# Mutating a minibinder against a Chloroflexota nucleotidyltransferase

The target is a polymerase beta nucleotidyltransferase domain-containing protein from Chloroflexota, and the binder is a 74-residue minibinder. All structures and effects on binding here come from prediction, not laboratory measurement.

Target sequence: MKTALHLTPAELEVYRRAALVPVKRARSEIRARRLRAWRAARKAAKILKTEFGAKRVAVFGSLIHPALFHEKSDIDLAVWGLDGRTYFKAVSVLLDIDPVISVDLVAMEDARPALRKRIADCGM

Starting design: MEFFDFNNEKILDQWDAVESAPEEKKEEAGIALIKIILKEFGGDKAFYELVVDIYNAIADTDADKEKLYKLVKQ

Predicted complex (target, then binder):
């Protein structure tokens, strides 16, 4: 059986180049997730405005802070102009927005004062 | 820190154009998207860097921020 001790210089170079592939793949996967998340956010915003009558929809959180966005990040959406019943229905519809990425929908009129202040202060 | 607001239909329409553009035209479409977003939200350098990150994510590219800034200013 071959071991590292039996490798030629050419074979060692193959291993060296292969070690770079996981790093490039991980960066590509995070980038793909970021794109997927933006597309899902846009789709959710259209649904909220056209089907649920939302007055305003905005992204906050890690999606607008790329350094904080990672392979398990989800979408944070703020929405204005939904009442509680309409909000509940909107959440249910958005569960199916994307098979991989979840939307955390915040109805800003119903958000606790501390949450509203944290969102505004962090620009998150 | 800011919201990225979906109340401008020009942003959404140009987003669709970037996604549907053939590969050789994605950069042109993306530059148009960036210009629309900067008009909506202003153009300070920190906000511009966020917009470029959005563009890179949408177009699946790794554009140099300074080079892209020059193209946007043309």
């Amino acid at each position: 059986m071959k071991t590292a001790l039996h490798l030629t210089p050419a074979e060692l170079e193959v291993y060296r180049r292969a070690a770079l592939v996981p790093v490039k793949r991980a960066r590509s996967e995070i980038r793909a997730r970021r794109l997927r998340a933006w597309r899902a956010a846009r789709k959710a915003a259209k649904i909220l405005k056209t089907e649920f009558g939302a007055k305003r929809v905005a992204v906050f959180g890690s999606l607008i802070h790329p350094a904080l966005f990672h392979e398990k990040s989800d979408i944070d959406l703020a929405v204005w102009g939904l009442d509680g019943r309409t909000y509940f229905k909107a959440v249910s519809v958005l569960l199916d927005i994307d098979p991989v990425i979840s939307v955390d929908l915040v109805a800003m009129e119903d958000a606790r004062p501390a949450l509203r202040k944290r969102i505004a202060d962090c620009g998150m | 820190m800011e919201f990225f607001d979906f109340n401008n239909e020009k942003i959404l329409d140009q987003w669709d154009a970037v996604e549907s553009a053939p590969e050789e035209k994605k950069e042109e479409a993306g530059i148009a998207l960036i210009k629309i977003i900067l008009k909506e939200f202003g153009g300070d350098k920190a906000f511009y860097e966020l917009v470029v990150d959005i563009y890179n994510a949408i177009a699946d590219t790794d554009a140099d921020k300074e080079k892209l800034y020059k193209l946007v200013k043309q």

The binder lays its N-terminal loop along a target strand, with Phe4 and Phe6 making backbone hydrogen bonds to the target's Val59 and Val57. Beside them, the binder's Phe3 rests in a hydrophobic patch.

Helix 1 of the binder sets Trp15 against the target's Trp38 and Arg42, and offers acidic side chains to the target's Arg39, Arg42 and Lys46. Helix 3 lies across the target's Ile64, Pro66, Trp38, Leu35 and Arg34, and the following loop reaches the target's Arg27 and Arg31.

## Round 1: I54M

The binder's Ile54, in helix 3, leans on the target's Trp38. The binder bearing I54M is predicted to perform like the starting design, which stays in place. Methionine touches the same tryptophan, suggesting that either hydrophobic side chain can cover this spot.

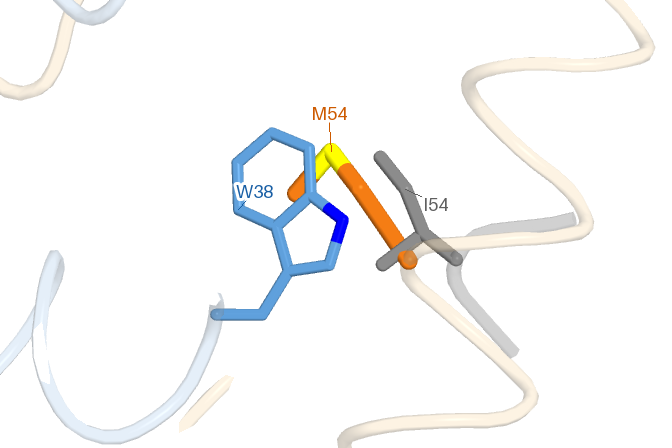
I54M beside the target's Trp38, with the old side chain in gray, the new one in orange and the target in blue. Here and below, any dashes link polar atoms that lie close in one sampled model; the description keeps to bonds found in a majority of the models.

## Round 2: F41M/D62E

Both mutations fall in binder loops. Phe41 has no consistent contact with the target, while Asp62 forms salt bridges with the target's Arg27 and Arg31. Under F41M/D62E, predicted affinity goes up, and both are carried forward.

Met41 also lacks a lasting contact, and Glu62 pairs with Arg31 alone. Elsewhere, the binder's Asp53 comes against the target's Arg34. The longer acid may let helix 3 settle differently, but neither mutation can be credited separately.

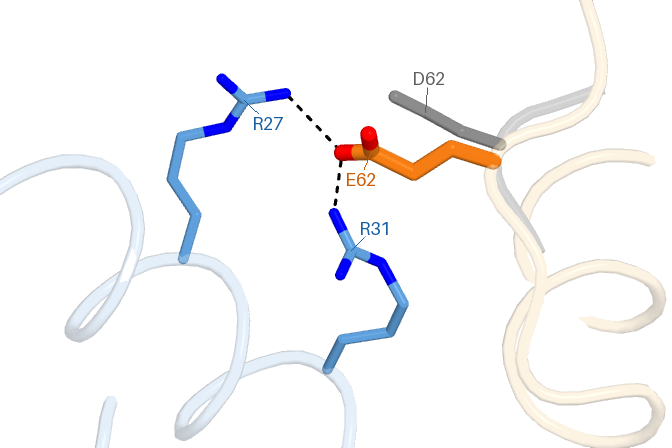
D62E with the target's Arg27 and Arg31.

## Round 3: F4Y/E19Y

The binder's Phe4 lies against the target's Trp38 and pairs with the backbone of its Val59. Glu19, in binder helix 1, forms salt bridges with the target's Arg39 and Arg42. The computed binding outlook for F4Y/E19Y is strongly negative, and the pair is dropped.

The variant cannot be placed reliably on the target. Either the added hydroxyl or the lost charge could be responsible.

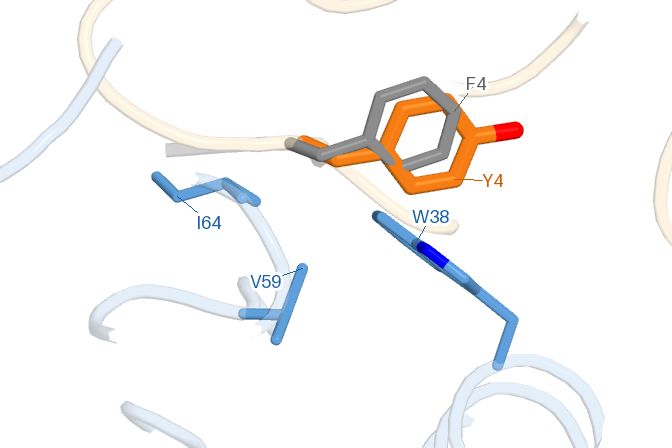
F4Y with the target's Trp38, Val59 and Ile64.

## Round 4: F4Y

Here F4Y comes alone, adding a hydroxyl to the binder ring that meets the target's Trp38. With F4Y, the binder is expected to bind far less avidly, so Phe4 stays.

Again no trustworthy pose emerges, so this mutation is enough to do the damage without E19Y. Perhaps the site has no room or hydrogen-bond partner for the hydroxyl.

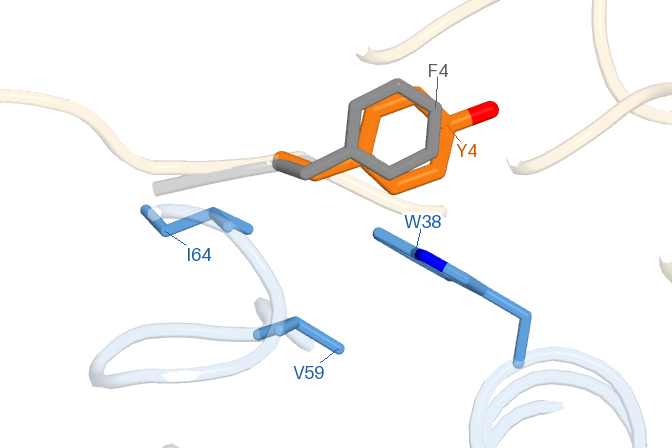
F4Y near the target's Trp38, Val59 and Ile64.

## Round 5: D53S

Asp53, in binder helix 3, rests on the target's Arg34 and forms a salt bridge with it. D53S yields a binder predicted to grip more firmly than the best design so far, and it is kept.

Ser53 touches the target's Pro66 instead, and the binder's Asp60 gains a salt bridge to the target's Arg31. The binder's Glu19 and Ala57 let go of the target's Arg42 and Leu35, respectively. A smaller, neutral residue may allow a seating of the helix that is worth more than the lost contacts.

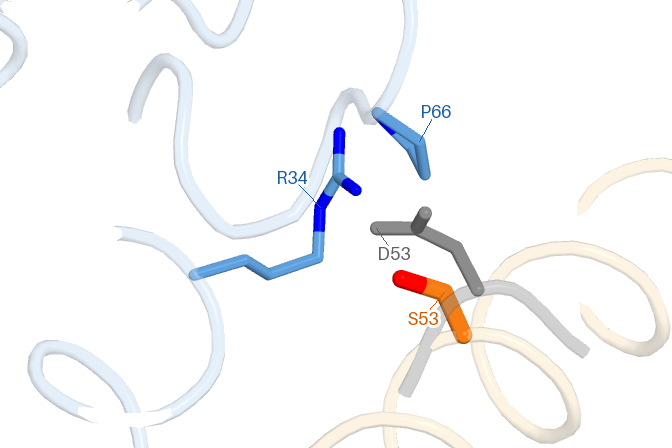
D53S with the target's Arg34 and Pro66.

## Round 6: L12Y

Leu12, in binder helix 1, sits against the target's Arg42. Should L12Y be adopted, the target is predicted to be held much more weakly, so leucine remains.

Tyr12 actually touches more of the target, reaching Arg42, Lys46 and Lys49 and hydrogen bonding to Arg42 through its backbone. These contacts do not explain the loss, though the bulky ring could strain the fit of helix 1.

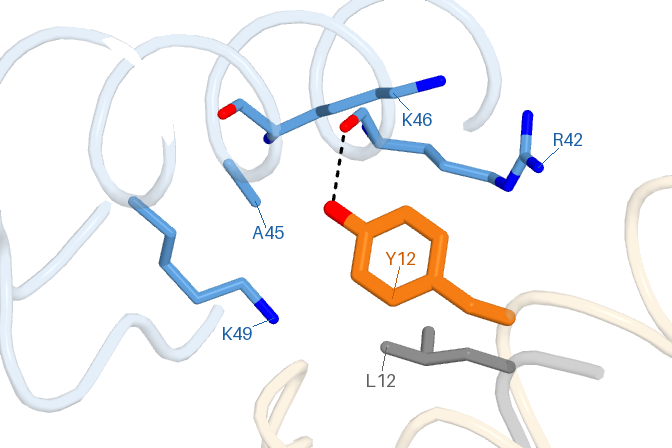
L12Y among the target's Arg42, Ala45, Lys46 and Lys49.

## Round 7: F6H/L12I

The binder's Phe6 nestles among the target's Trp38, Ala41, Arg42, Ala45, Val57 and Val59, and the binder's Leu12 touches that same arginine. The binder bearing F6H/L12I is predicted to fall far short of the best design so far, and is set aside.

There is no dependable pose to inspect. Polar histidine in a largely hydrophobic pocket is a plausible cause, but a β-branched isoleucine in helix 1 could also contribute.

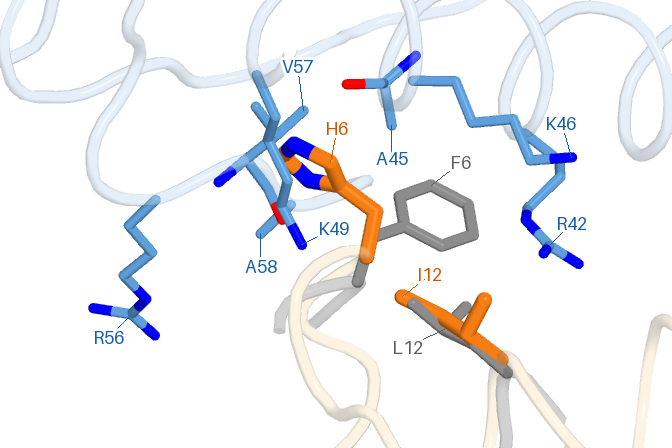
F6H/L12I laid onto the earlier design's pose, with the target's Arg42, Ala45, Lys46, Lys49, Arg56, Val57 and Ala58.

## Round 8: F3I

Phe3, in the binder's N-terminal loop, spans the target's Ala58, Phe60, Ala78, Trp80 and Ile119. Under F3I, modelled affinity goes down, and the mutation is discarded. Of those partners, Ile3 retains only Ala58, so it is probably too short to fill the patch.

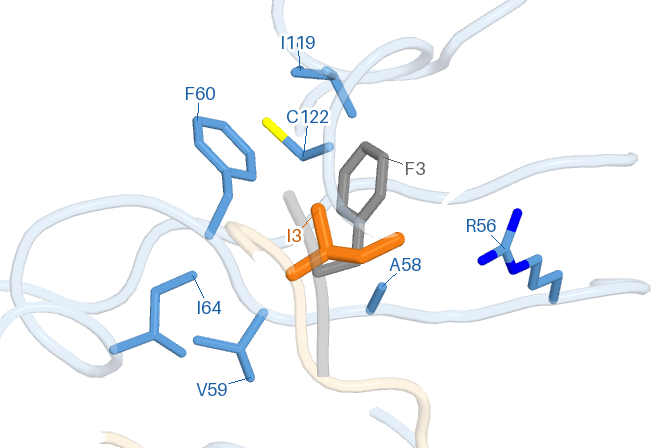
F3I with the target's Arg56, Ala58, Val59, Phe60, Ile64, Ile119 and Cys122.

## Round 9: F4L

This mutation puts an aliphatic side chain where the binder's Phe4 meets the target's Trp38. The predicted outlook for binding with F4L is sharply negative, and phenylalanine is retained.

The binder's placement becomes uncertain, as it does with tyrosine. Hydrophobicity alone seems insufficient here, and the site may need a flat ring with no polar tip.

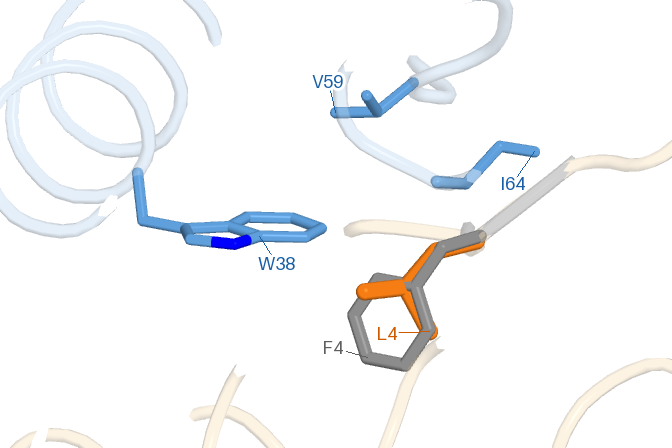
F4L with the target's Trp38, Val59 and Ile64.

## Round 10: N7S

Asn7, in the binder's N-terminal loop, hydrogen bonds to the target's Lys49 and the backbone of its Lys55 and Val57, while lying against its Arg56. With N7S, the binder is expected to bind less avidly, so Asn7 stays.

Ser7 keeps only the bond to Lys49. The longer amide, which can both donate and accept hydrogen bonds, likely fastens the loop to a strand that serine cannot reach.

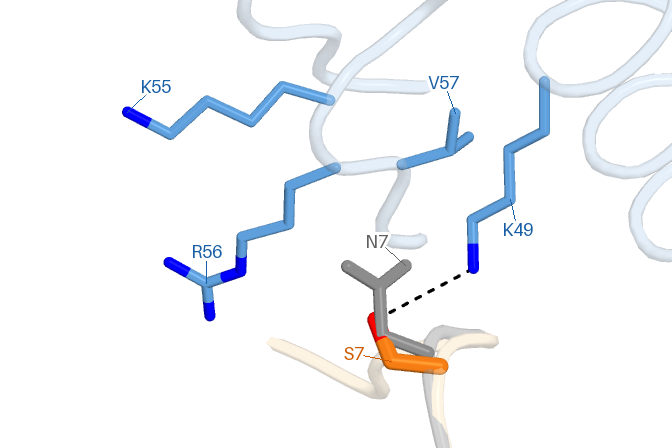
N7S with the target's Lys49, Lys55, Arg56 and Val57.

## Round 11: F3M

Methionine now replaces the binder's Phe3 in the patch around the target's Ala58 and Trp80. F3M yields a binder modelled to grip about as firmly as the best design so far, which is left unchanged.

Met3 reaches the target's Ala58, Trp80 and Ile119, though not Phe60 or Ala78. Its long, flexible chain apparently covers enough of the patch, where isoleucine falls short.

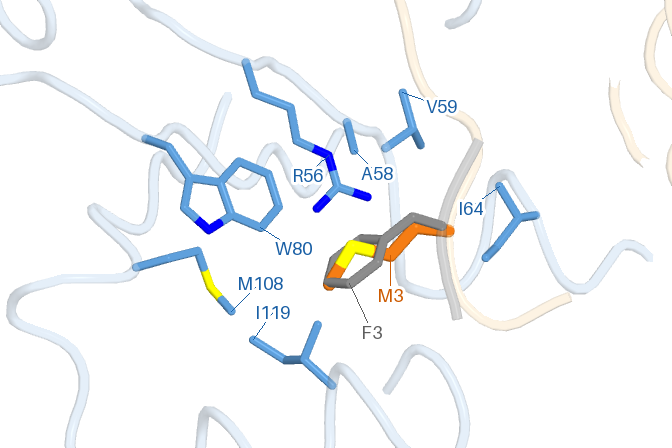
F3M with the target's Arg56, Ala58, Val59, Ile64, Trp80, Met108 and Ile119.

## Round 12: F6L

The binder's Phe6 occupies the pocket between the target helix carrying Trp38 and the strand carrying Val57. Should F6L be adopted, the target is predicted to be held much more tightly, and the mutation is carried forward.

Leu6 preserves the backbone hydrogen bonds and still touches the target's Ala41, Arg42, Ala45 and Val59, but no longer presses on Trp38 or Val57. In binder helix 3, Ser53 and Ala57 pick up the target's Arg34 and Leu35. A smaller hydrophobe may fit the pocket more comfortably and let the rest of the binder settle.

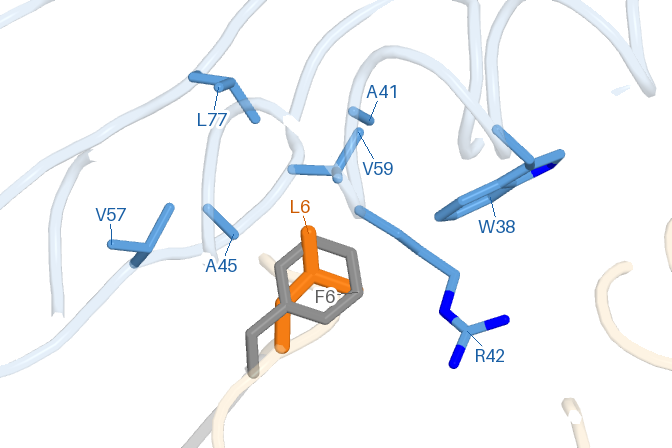
F6L among the target's Trp38, Ala41, Arg42, Ala45, Val57, Val59 and Leu77.

## Round 13: F4Y

F4Y returns, now with Leu6 nearby in the binder and Phe4 still against the target's Trp38. The binder bearing F4Y is predicted to underperform the best design so far by a wide margin, and is dropped. Once more it has no reliable pose, so the smaller residue at position 6 does not appear to make tyrosine acceptable.

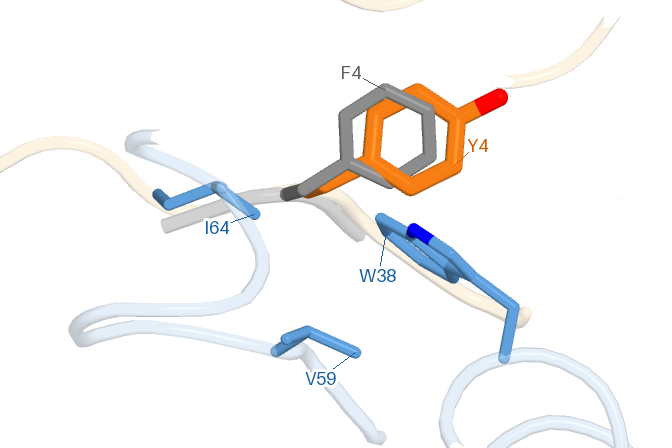
F4Y alongside the target's Trp38, Val59 and Ile64.

## Round 14: D60I

Asp60, in the binder loop after helix 3, forms a salt bridge with the target's Arg31. Under D60I, computed affinity drops steeply, and the aspartate is kept.

Ile60 only grazes Arg31, and the binder's Glu62 loses the salt bridges it has at this stage to the target's Arg27 and Arg31. Removing one acid seems to loosen the whole loop from this basic surface.

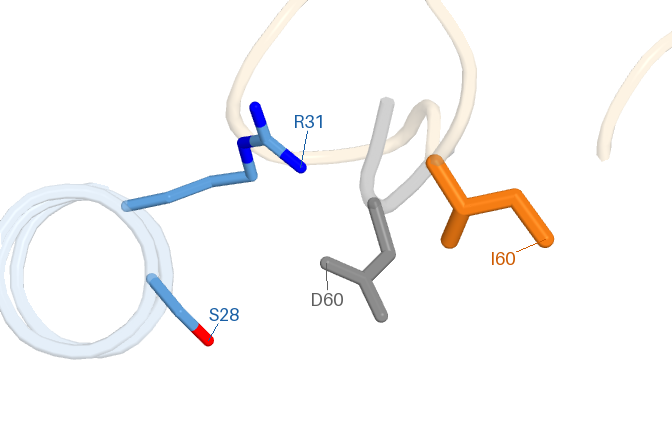
D60I with the target's Ser28 and Arg31.

## Round 15: L6I

The binder's Leu6 contacts the target's Ala41, Arg42, Ala45 and Val59. The predicted binding outlook for L6I is neutral, so leucine stays.

Ile6 adds packing against the target's Trp38 and Val57 but loses the backbone hydrogen bond to its Lys49. Since Phe6 also touches Trp38 and Val57, shedding those contacts is unlikely to explain the gain from leucine. A preference for a compact aliphatic side chain fits better.

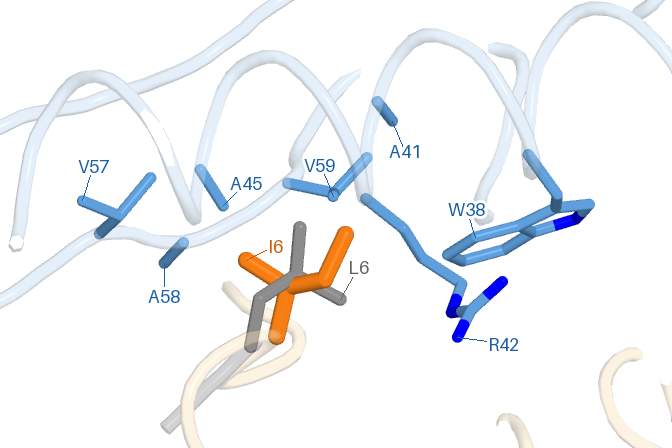
L6I among the target's Trp38, Ala41, Arg42, Ala45, Val57, Ala58 and Val59.

## Round 16: F3R

Arginine replaces the binder's Phe3, whose ring covers the target's Ala58, Phe60, Ala78, Trp80 and Ile119. With F3R, the binder is expected to bind far less avidly, and the mutation is rejected.

Arg3 still reaches the target's Ala58, Trp80 and Ile119, plus Gly123, but brings its positive charge close to the target's Arg56. Repulsion, along with the cost of putting a charge in a hydrophobic patch, probably outweighs that packing.

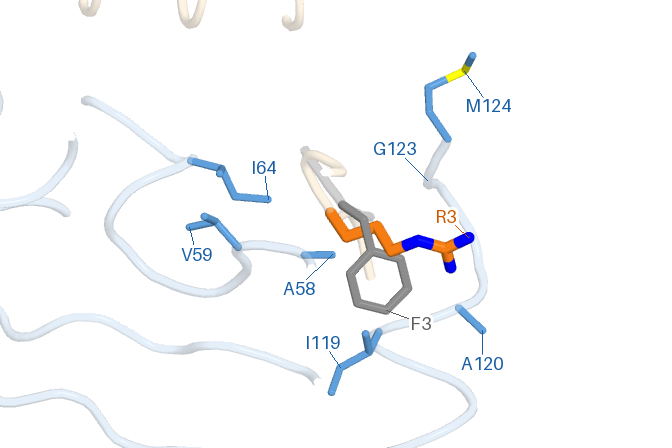
F3R with the target's Ala58, Val59, Ile64, Ile119, Ala120, Gly123 and Met124.

## Round 17: A57D

Ala57, in binder helix 3, touches the target's Arg34 and Leu35. A57D yields a binder predicted to grip more firmly than the best design so far, and it is adopted.

Asp57 keeps the Leu35 contact and forms a salt bridge with Arg34. It also lies against the target's Arg31 and hydrogen bonds to it through the backbone. An acid likely suits this spot between arginines, and it may be better placed to engage Arg34 than the earlier Asp53.

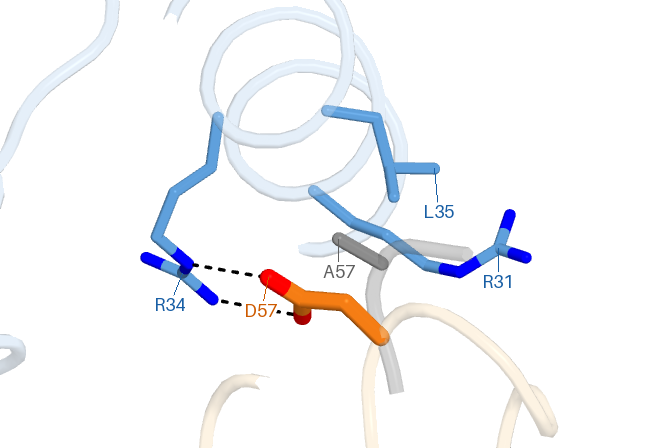
A57D with the target's Arg31, Arg34 and Leu35.

## The final design

The best design overall carries F6L/F41M/D53S/A57D/D62E. It is predicted to bind far better than the starting design, and its interface is modelled with confidence.

Final sequence: MEFFDLNNEKILDQWDAVESAPEEKKEEAGIALIKIILKEMGGDKAFYELVVSIYNDIADTEADKEKLYKLVKQ

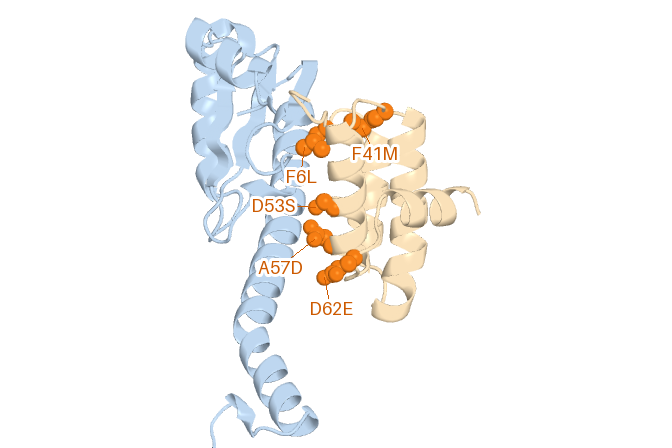
The whole final complex, with the target in pale blue, the binder in pale orange and side chains that differ from the start as orange spheres.

## What this target wants from a binder

The predictions favor an N-terminal loop that pairs with the backbone of the target's Val57 and Val59 and presents closely fitted side chains. Binder position 3 does best with a hydrophobe of good reach, phenylalanine or methionine. Position 4 prefers phenylalanine against the target's Trp38, position 6 leucine or isoleucine, and position 7 asparagine for its bonds to the strand.

Along the target's basic helix, the predictions favor well-placed acids, notably the binder's Asp57 and Asp60 facing the target's Arg34 and Arg31. Placement matters, since serine does better than aspartate at binder position 53. The binder's Trp15, Asp16 and Leu50 contact the target in both the starting and final designs, but their contributions are untested.

The changes predicted to weaken binding, and so to avoid, are isoleucine or arginine at binder position 3, tyrosine or leucine at 4, serine at 7, tyrosine at 12 and isoleucine in place of the acid at 60.